# Mutating a minibinder against TerB

The target was the tellurite resistance protein TerB from Aquisphaera.

Target sequence: MGFFNALKRVLTHEGRKEADDDATRRIRDLWGLDEEEPGASPSATVGADASAYDRSQWQKRLQRIVDELPESRPRWADLMQDAHALHLEPAWLHERHLEALALLVRRAVADRVFSEQEHRRIDLARDLMNIPEEEAVKVLHDIVAEAEAVFGAPIKDEG

Starting binder: SEEEKREAKRAFLEFIEFALKLLKVIEKALKSGSLSKKEVKEIYIDLFAEGLELMRKYAEFEDEPEFQELFERFNKVHDKYLEKLRAQ

All structures and binding effects described here were predicted by a model, and none was measured at the bench.

## Y44H+E62Q+D79S

In the starting binder, the first parent, Y44 on helix 2 lay against target D111, loop residue E62 grazed target A149, and D79 on helix 3 formed a salt bridge with target R112. Honestly, the mutant looked like a big step backward in predicted binding. It had no reliable placement, perhaps partly because serine cannot replace that charge pair.

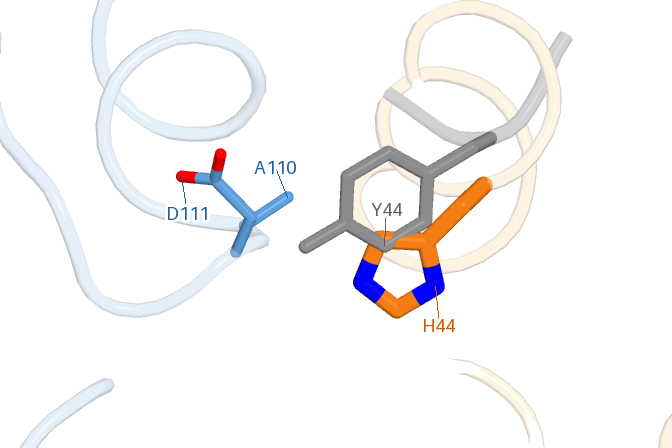
Y44H near target A110 and D111, with the old side chain gray, the new one orange and target residues blue. Only one of the repeated predictions is pictured each time, with dashes for its possible hydrogen bonds; a bond that most other predictions lack is treated as absent in the text.

## E39F+I45W+E50L

Along binder helix 2, E39 brushed target F3, I45 nestled against target R107, A110 and D111, and E50 paired with target R26. Predicted affinity after these mutations fell sharply. No convincing complex emerged; tryptophan's bulk or the lost charge pair may have contributed.

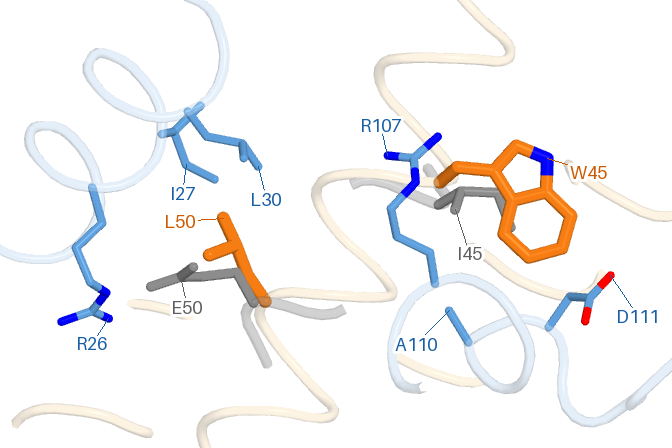
I45W and E50L overlaid on the parent's pose, near target R26, R107, A110 and D111.

## I45A+A49S+N75D

Near I45, binder A49 sat against target R106 and R107, while N75 on helix 3 hydrogen-bonded to target R112 and the V150 backbone. Once these mutations were made, the modelled interaction was badly undermined. The placement became uncertain. Alanine probably sacrificed packing, and aspartate lacks asparagine's hydrogen-bond donor.

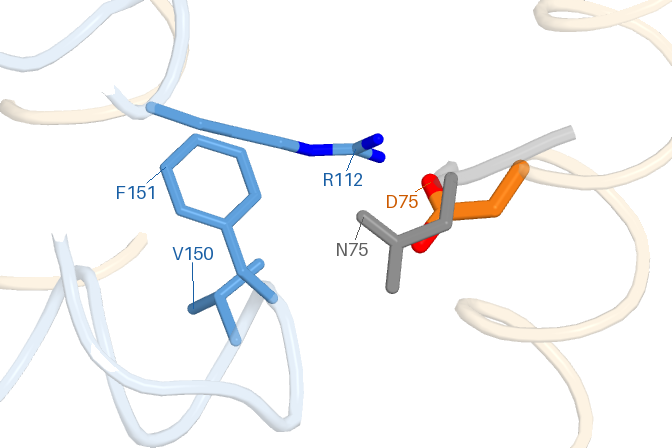
N75D overlaid on the parent's pose, beside target R112, V150 and F151.

## E14D+N75G

Binder E14 on helix 1 lay near the like-charged target D20, and binder N75 touched target F151 besides making its hydrogen bonds. So here was the deal: this mutant was predicted to bind far worse. It could not be placed reliably, plausibly because glycine removed the bonding amide and loosened the helix.

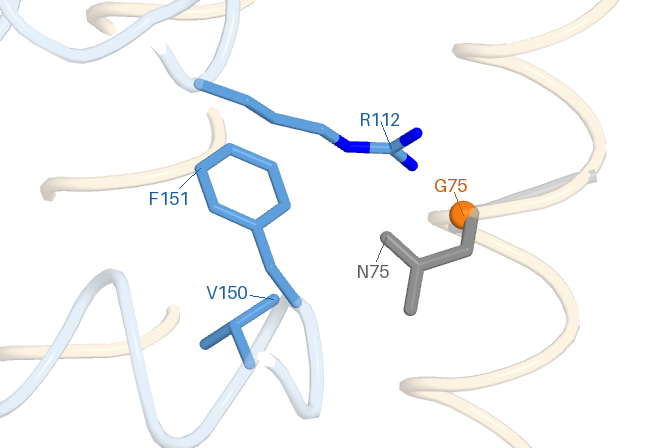
N75G superimposed on the parent's pose, with target R112, V150 and F151.

## E42D+D79E

Binder E42 and D79 formed salt bridges with target R107 and R112, respectively. Frankly, the prediction looked like a major setback, with no trustworthy complex. Both charges were preserved, so side-chain reach may have mattered.

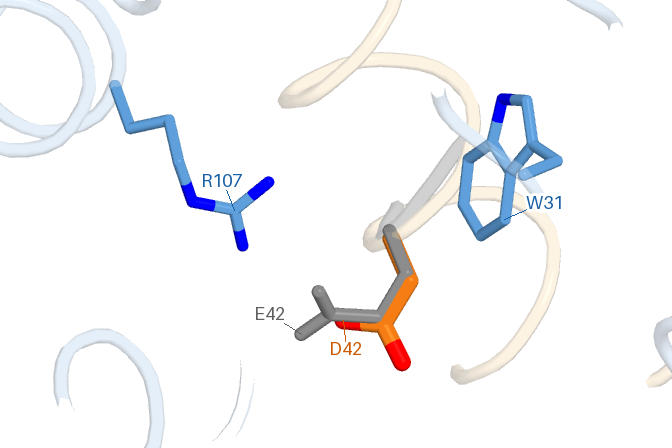
E42D overlaid on the parent's pose, near target W31 and R107.

## A59L+K76E

Binder A59, in a loop, just reached target E146, while K76 on helix 3 had no consistent partner. Predicted affinity after this pair improved, and the mutant became the parent.

L59 rested against target E146 and A149, whereas E76 stayed unengaged. The binder also shifted: its E42 traded target R107 for R9, its F18 gained target L7, and its I43 left target W31 and gained A6. The larger leucine probably added useful packing, though it was never tested alone.

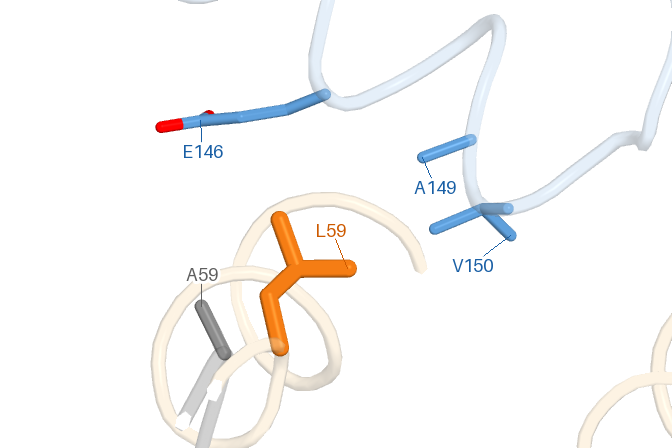
A59L near target E146, A149 and V150, with the old binder overlaid on the new pose.

## V25E+I45K

Binder V25 on helix 1 touched target E14, and I45 still met target R107, A110 and D111. With both mutations made, the computed interaction was severely weakened. In a shifted pose, E25 only skimmed target L30, while K45 paired with target E118 but approached the positive R121. Trading two hydrophobic contacts for charges likely cost more than it returned.

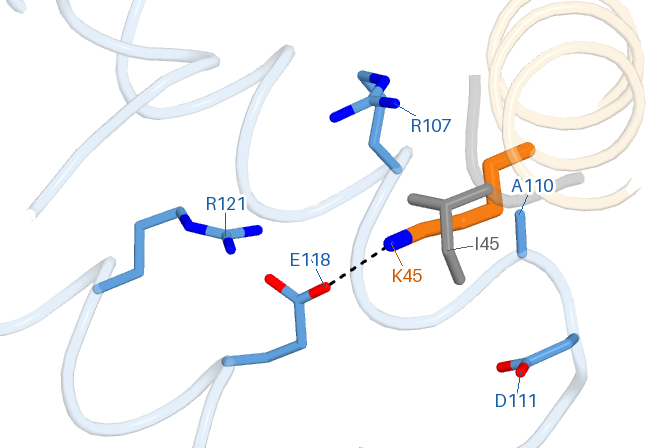
I45K among target R107, A110, D111, E118 and R121.

## E42K+A49G+L82M

In the parent, E42 paired with target R9, A49 lay against target R106 and R107, and L82 on helix 3 grazed target R112. The upshot was much poorer predicted binding. No dependable pose appeared; glycine may have removed close packing and destabilized helix 2.

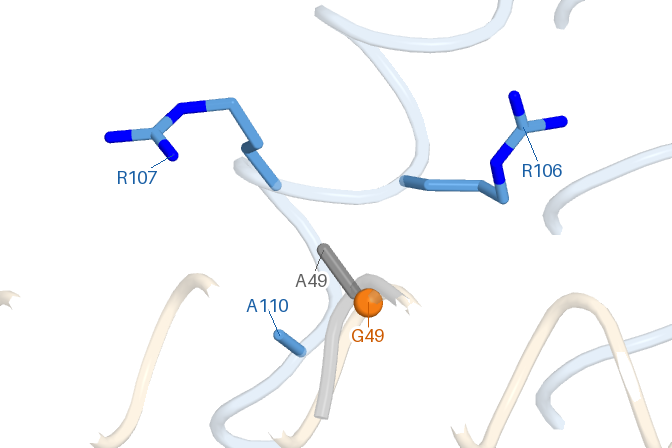
A49G overlaid on the parent's pose, beside target R106, R107 and A110.

## E42K+E53F+L82M

Binder E42 and L82 again started beside target R9 and R112, while E53 on helix 2 formed a salt bridge with target R106. Honestly, this mutant looked like an improvement in predicted binding, and all three mutations were carried forward.

The pose shifted, with K42 touching target L33 and pairing with the acidic D67. F53 lay against target R106, as aromatic rings often do with arginine, and M82 merely brushed target D111. On helix 1, binder F15, F18 and K28 gained target F4, L11 and D20, respectively, although binder F18 and I43 lost other contacts. Since the previous mutant shared E42K+L82M, the difference lay in keeping A49, adding F53, or both.

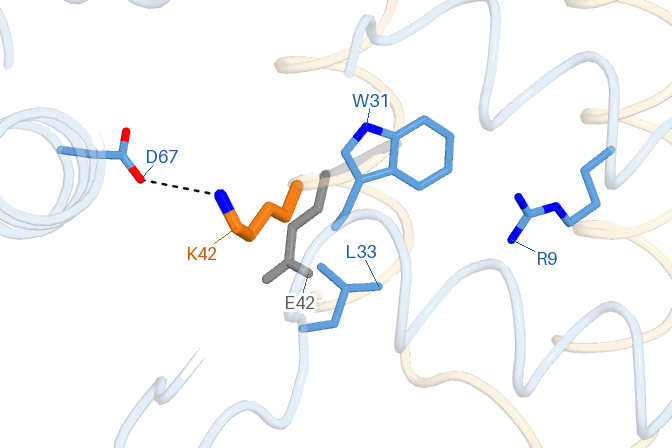
E42K with target R9, W31, L33 and D67.

## V40L+I45K+F71M

Binder V40 on helix 2 had no regular partner, I45 occupied its patch around target A110, and F71 on helix 3 touched target V150. Predicted affinity afterward was essentially unchanged, so the parent stayed.

L40 remained unengaged and M71 kept the V150 contact. K45 hydrogen-bonded to the target's R107 backbone and paired with its D111 and E118. Those gains may have offset losses elsewhere, including binder K28's bridge to target D20.

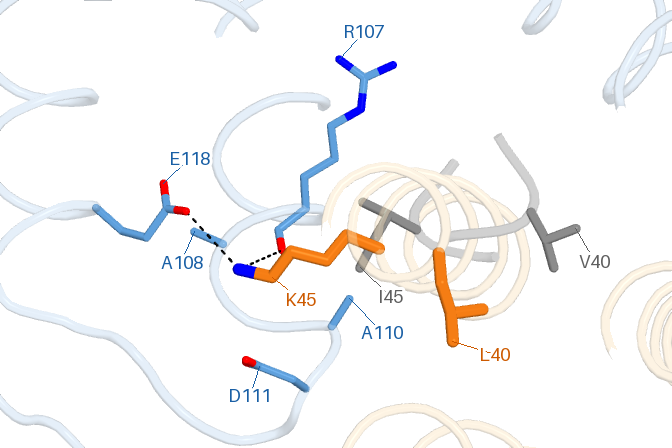
I45K and V40L, with target R107, A110, D111 and E118.

## I45K+E62P+Q68K

Binder I45 sat as before, E62 grazed target A149, and Q68 on helix 3 made no lasting contact. Once these were mutated, the predicted interaction was weakened. K45 bonded to the target's R107 backbone and D111, without the E118 bridge, and neither P62 nor K68 engaged. Binder L59 lost target V150, perhaps because proline reshaped the loop.

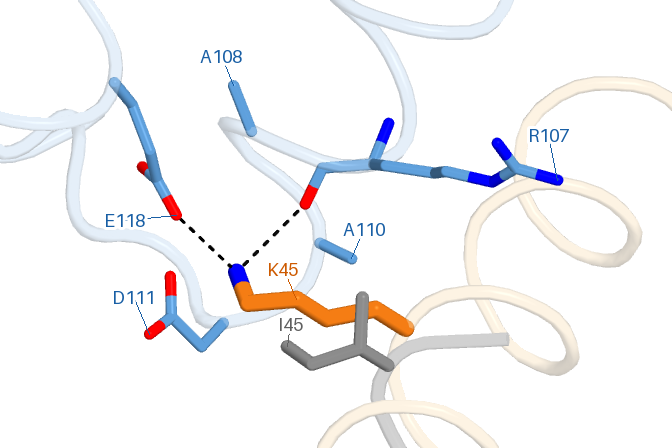
I45K beside target R107, A110, D111 and E118.

## I45W+L59F+D79P

The parent's I45 adjoined target A110, its L59 covered target E146, A149 and V150, and its D79 paired with target R112. Here was the deal: the mutant was expected to bind far worse. Its placement was unresolved. Proline removed the charge and probably distorted helix 3, and either aromatic could have crowded the interface.

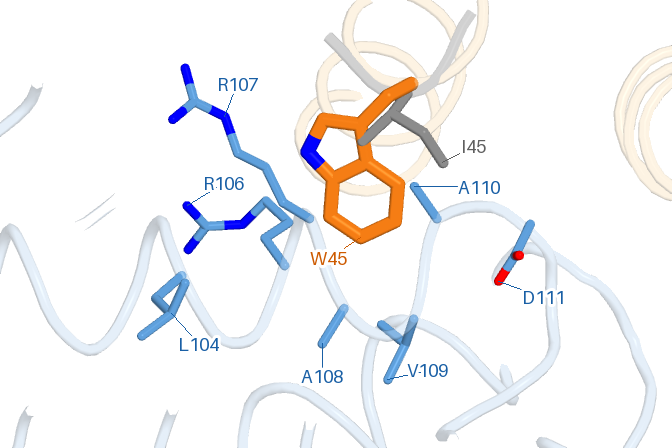
I45W overlaid on the parent's pose, near target R106, R107, A110 and D111.

## K21A+A49D+H78R

Binder K21 on helix 1 paired with target E14, and A49 adjoined target R106 and R107. H78 on helix 3 hydrogen-bonded to the target's A110 backbone amid D111, R112 and F151. Candidly, the prediction looked like a large step backward, with no credible complex. Aspartate may have fitted poorly despite the nearby arginines, and R78 may have repelled target R112.

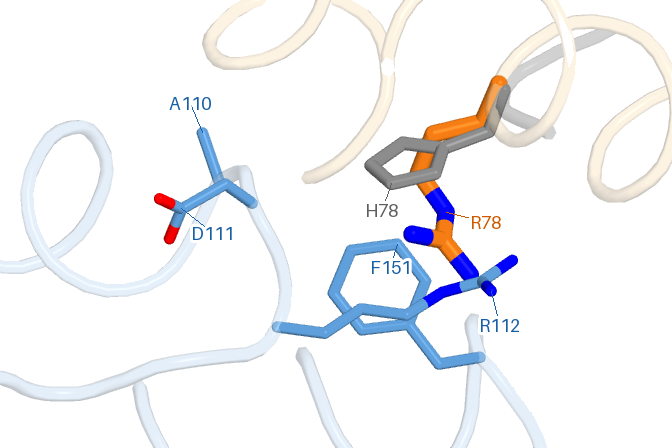
H78R overlaid on the parent's pose, among target A110, D111, R112 and F151.

## E39P+A49R+F71L

Binder E39 now paired with target R28, while A49 met target R106 and R107 and F71 met target V150. Computed affinity after these mutations was greatly reduced. No pose was dependable. Proline within helix 2 and a long cation facing two arginines were both plausible causes.

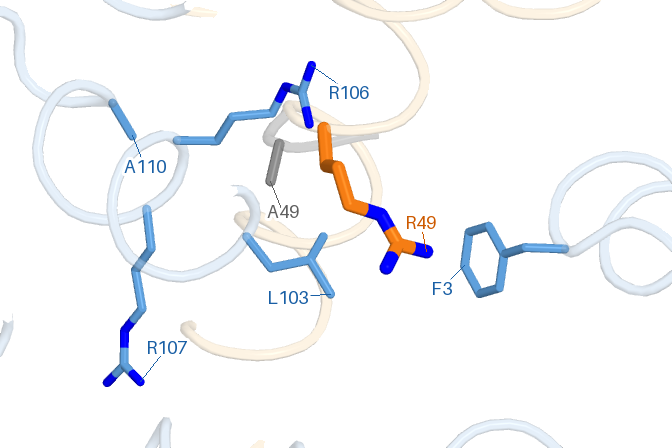
A49R with target F3, L103, R106, R107 and A110.

## F15K+F71H

Binder F15 leaned on target F4, and binder F71 on target V150. Once both were replaced, the modelled interaction was strongly undermined. K15 hardly reached F4, while H71 kept V150 and hydrogen-bonded to its backbone. Binder Y44 and L59 also lost contacts, so gains such as binder R56's bridge to target E146 apparently could not repay the lost packing.

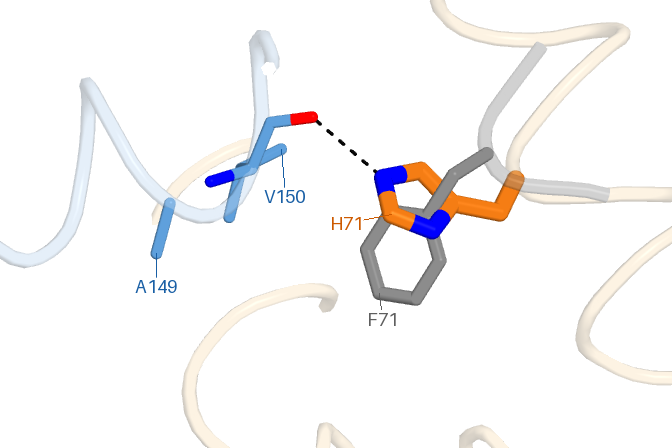
F71H beside target A149 and V150.

## I45V+L47D+D79K

Binder I45 lay against the target's A110 patch, L47 on helix 2 brushed target F3, and D79 paired with target R112. The bottom line was far weaker predicted binding, without a reliable placement. Lysine probably repelled R112, while valine and aspartate offered less hydrophobic surface.

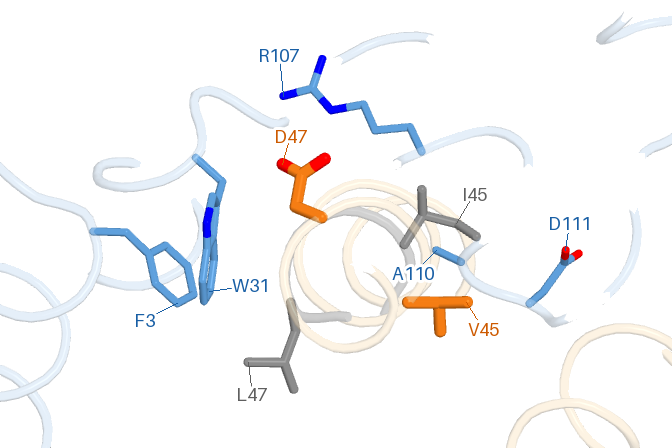
I45V and L47D overlaid on the parent's pose, with target F3, W31, R107, A110 and D111.

## The final design: E42K+E53F+A59L+K76E+L82M

The best predicted binder was: SEEEKREAKRAFLEFIEFALKLLKVIEKALKSGSLSKKEVKKIYIDLFAEGLFLMRKYLEFEDEPEFQELFERFNEVHDKYMEKLRAQ

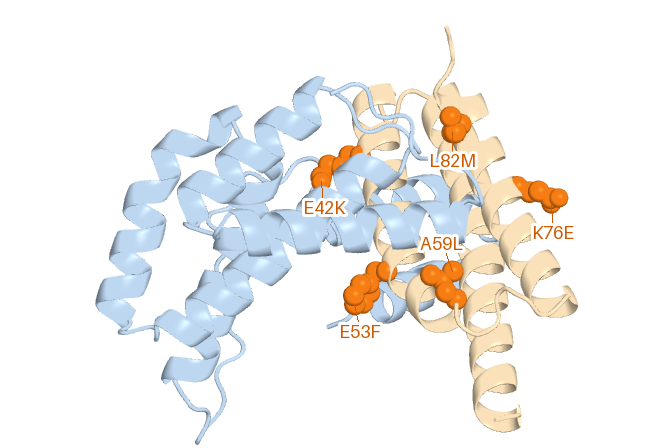
The final complex, with the target pale blue, the binder pale orange and side chains changed from the start as orange spheres.

The predictions favored hydrophobic contact at two target regions, although mutations always came in groups, so individual roles remain inferences. Binder F15, F18, L22, V25 and I43 covered the target's N-terminal region, including F4, L7, L11, I27 and W31. Binder L52, M55, L59, F71 and F74 gathered around target V150.

At target R106 to R112, the favored binder offered a small A49, an aliphatic I45, an aromatic F53, hydrogen bonds from N75 and H78, and acidic D46 and D79. Elsewhere, binder K21, K28, E39 and K42 met opposite charges at target E14, D20, R28 and D67.

The predictions argued against combinations that replaced binder A49, N75 or D79, put tryptophan at 45, introduced charge at 15, 25 or 47, or placed glycine or proline within the helices. Lysine at 45 was tolerated in one combination but never accompanied a predicted gain.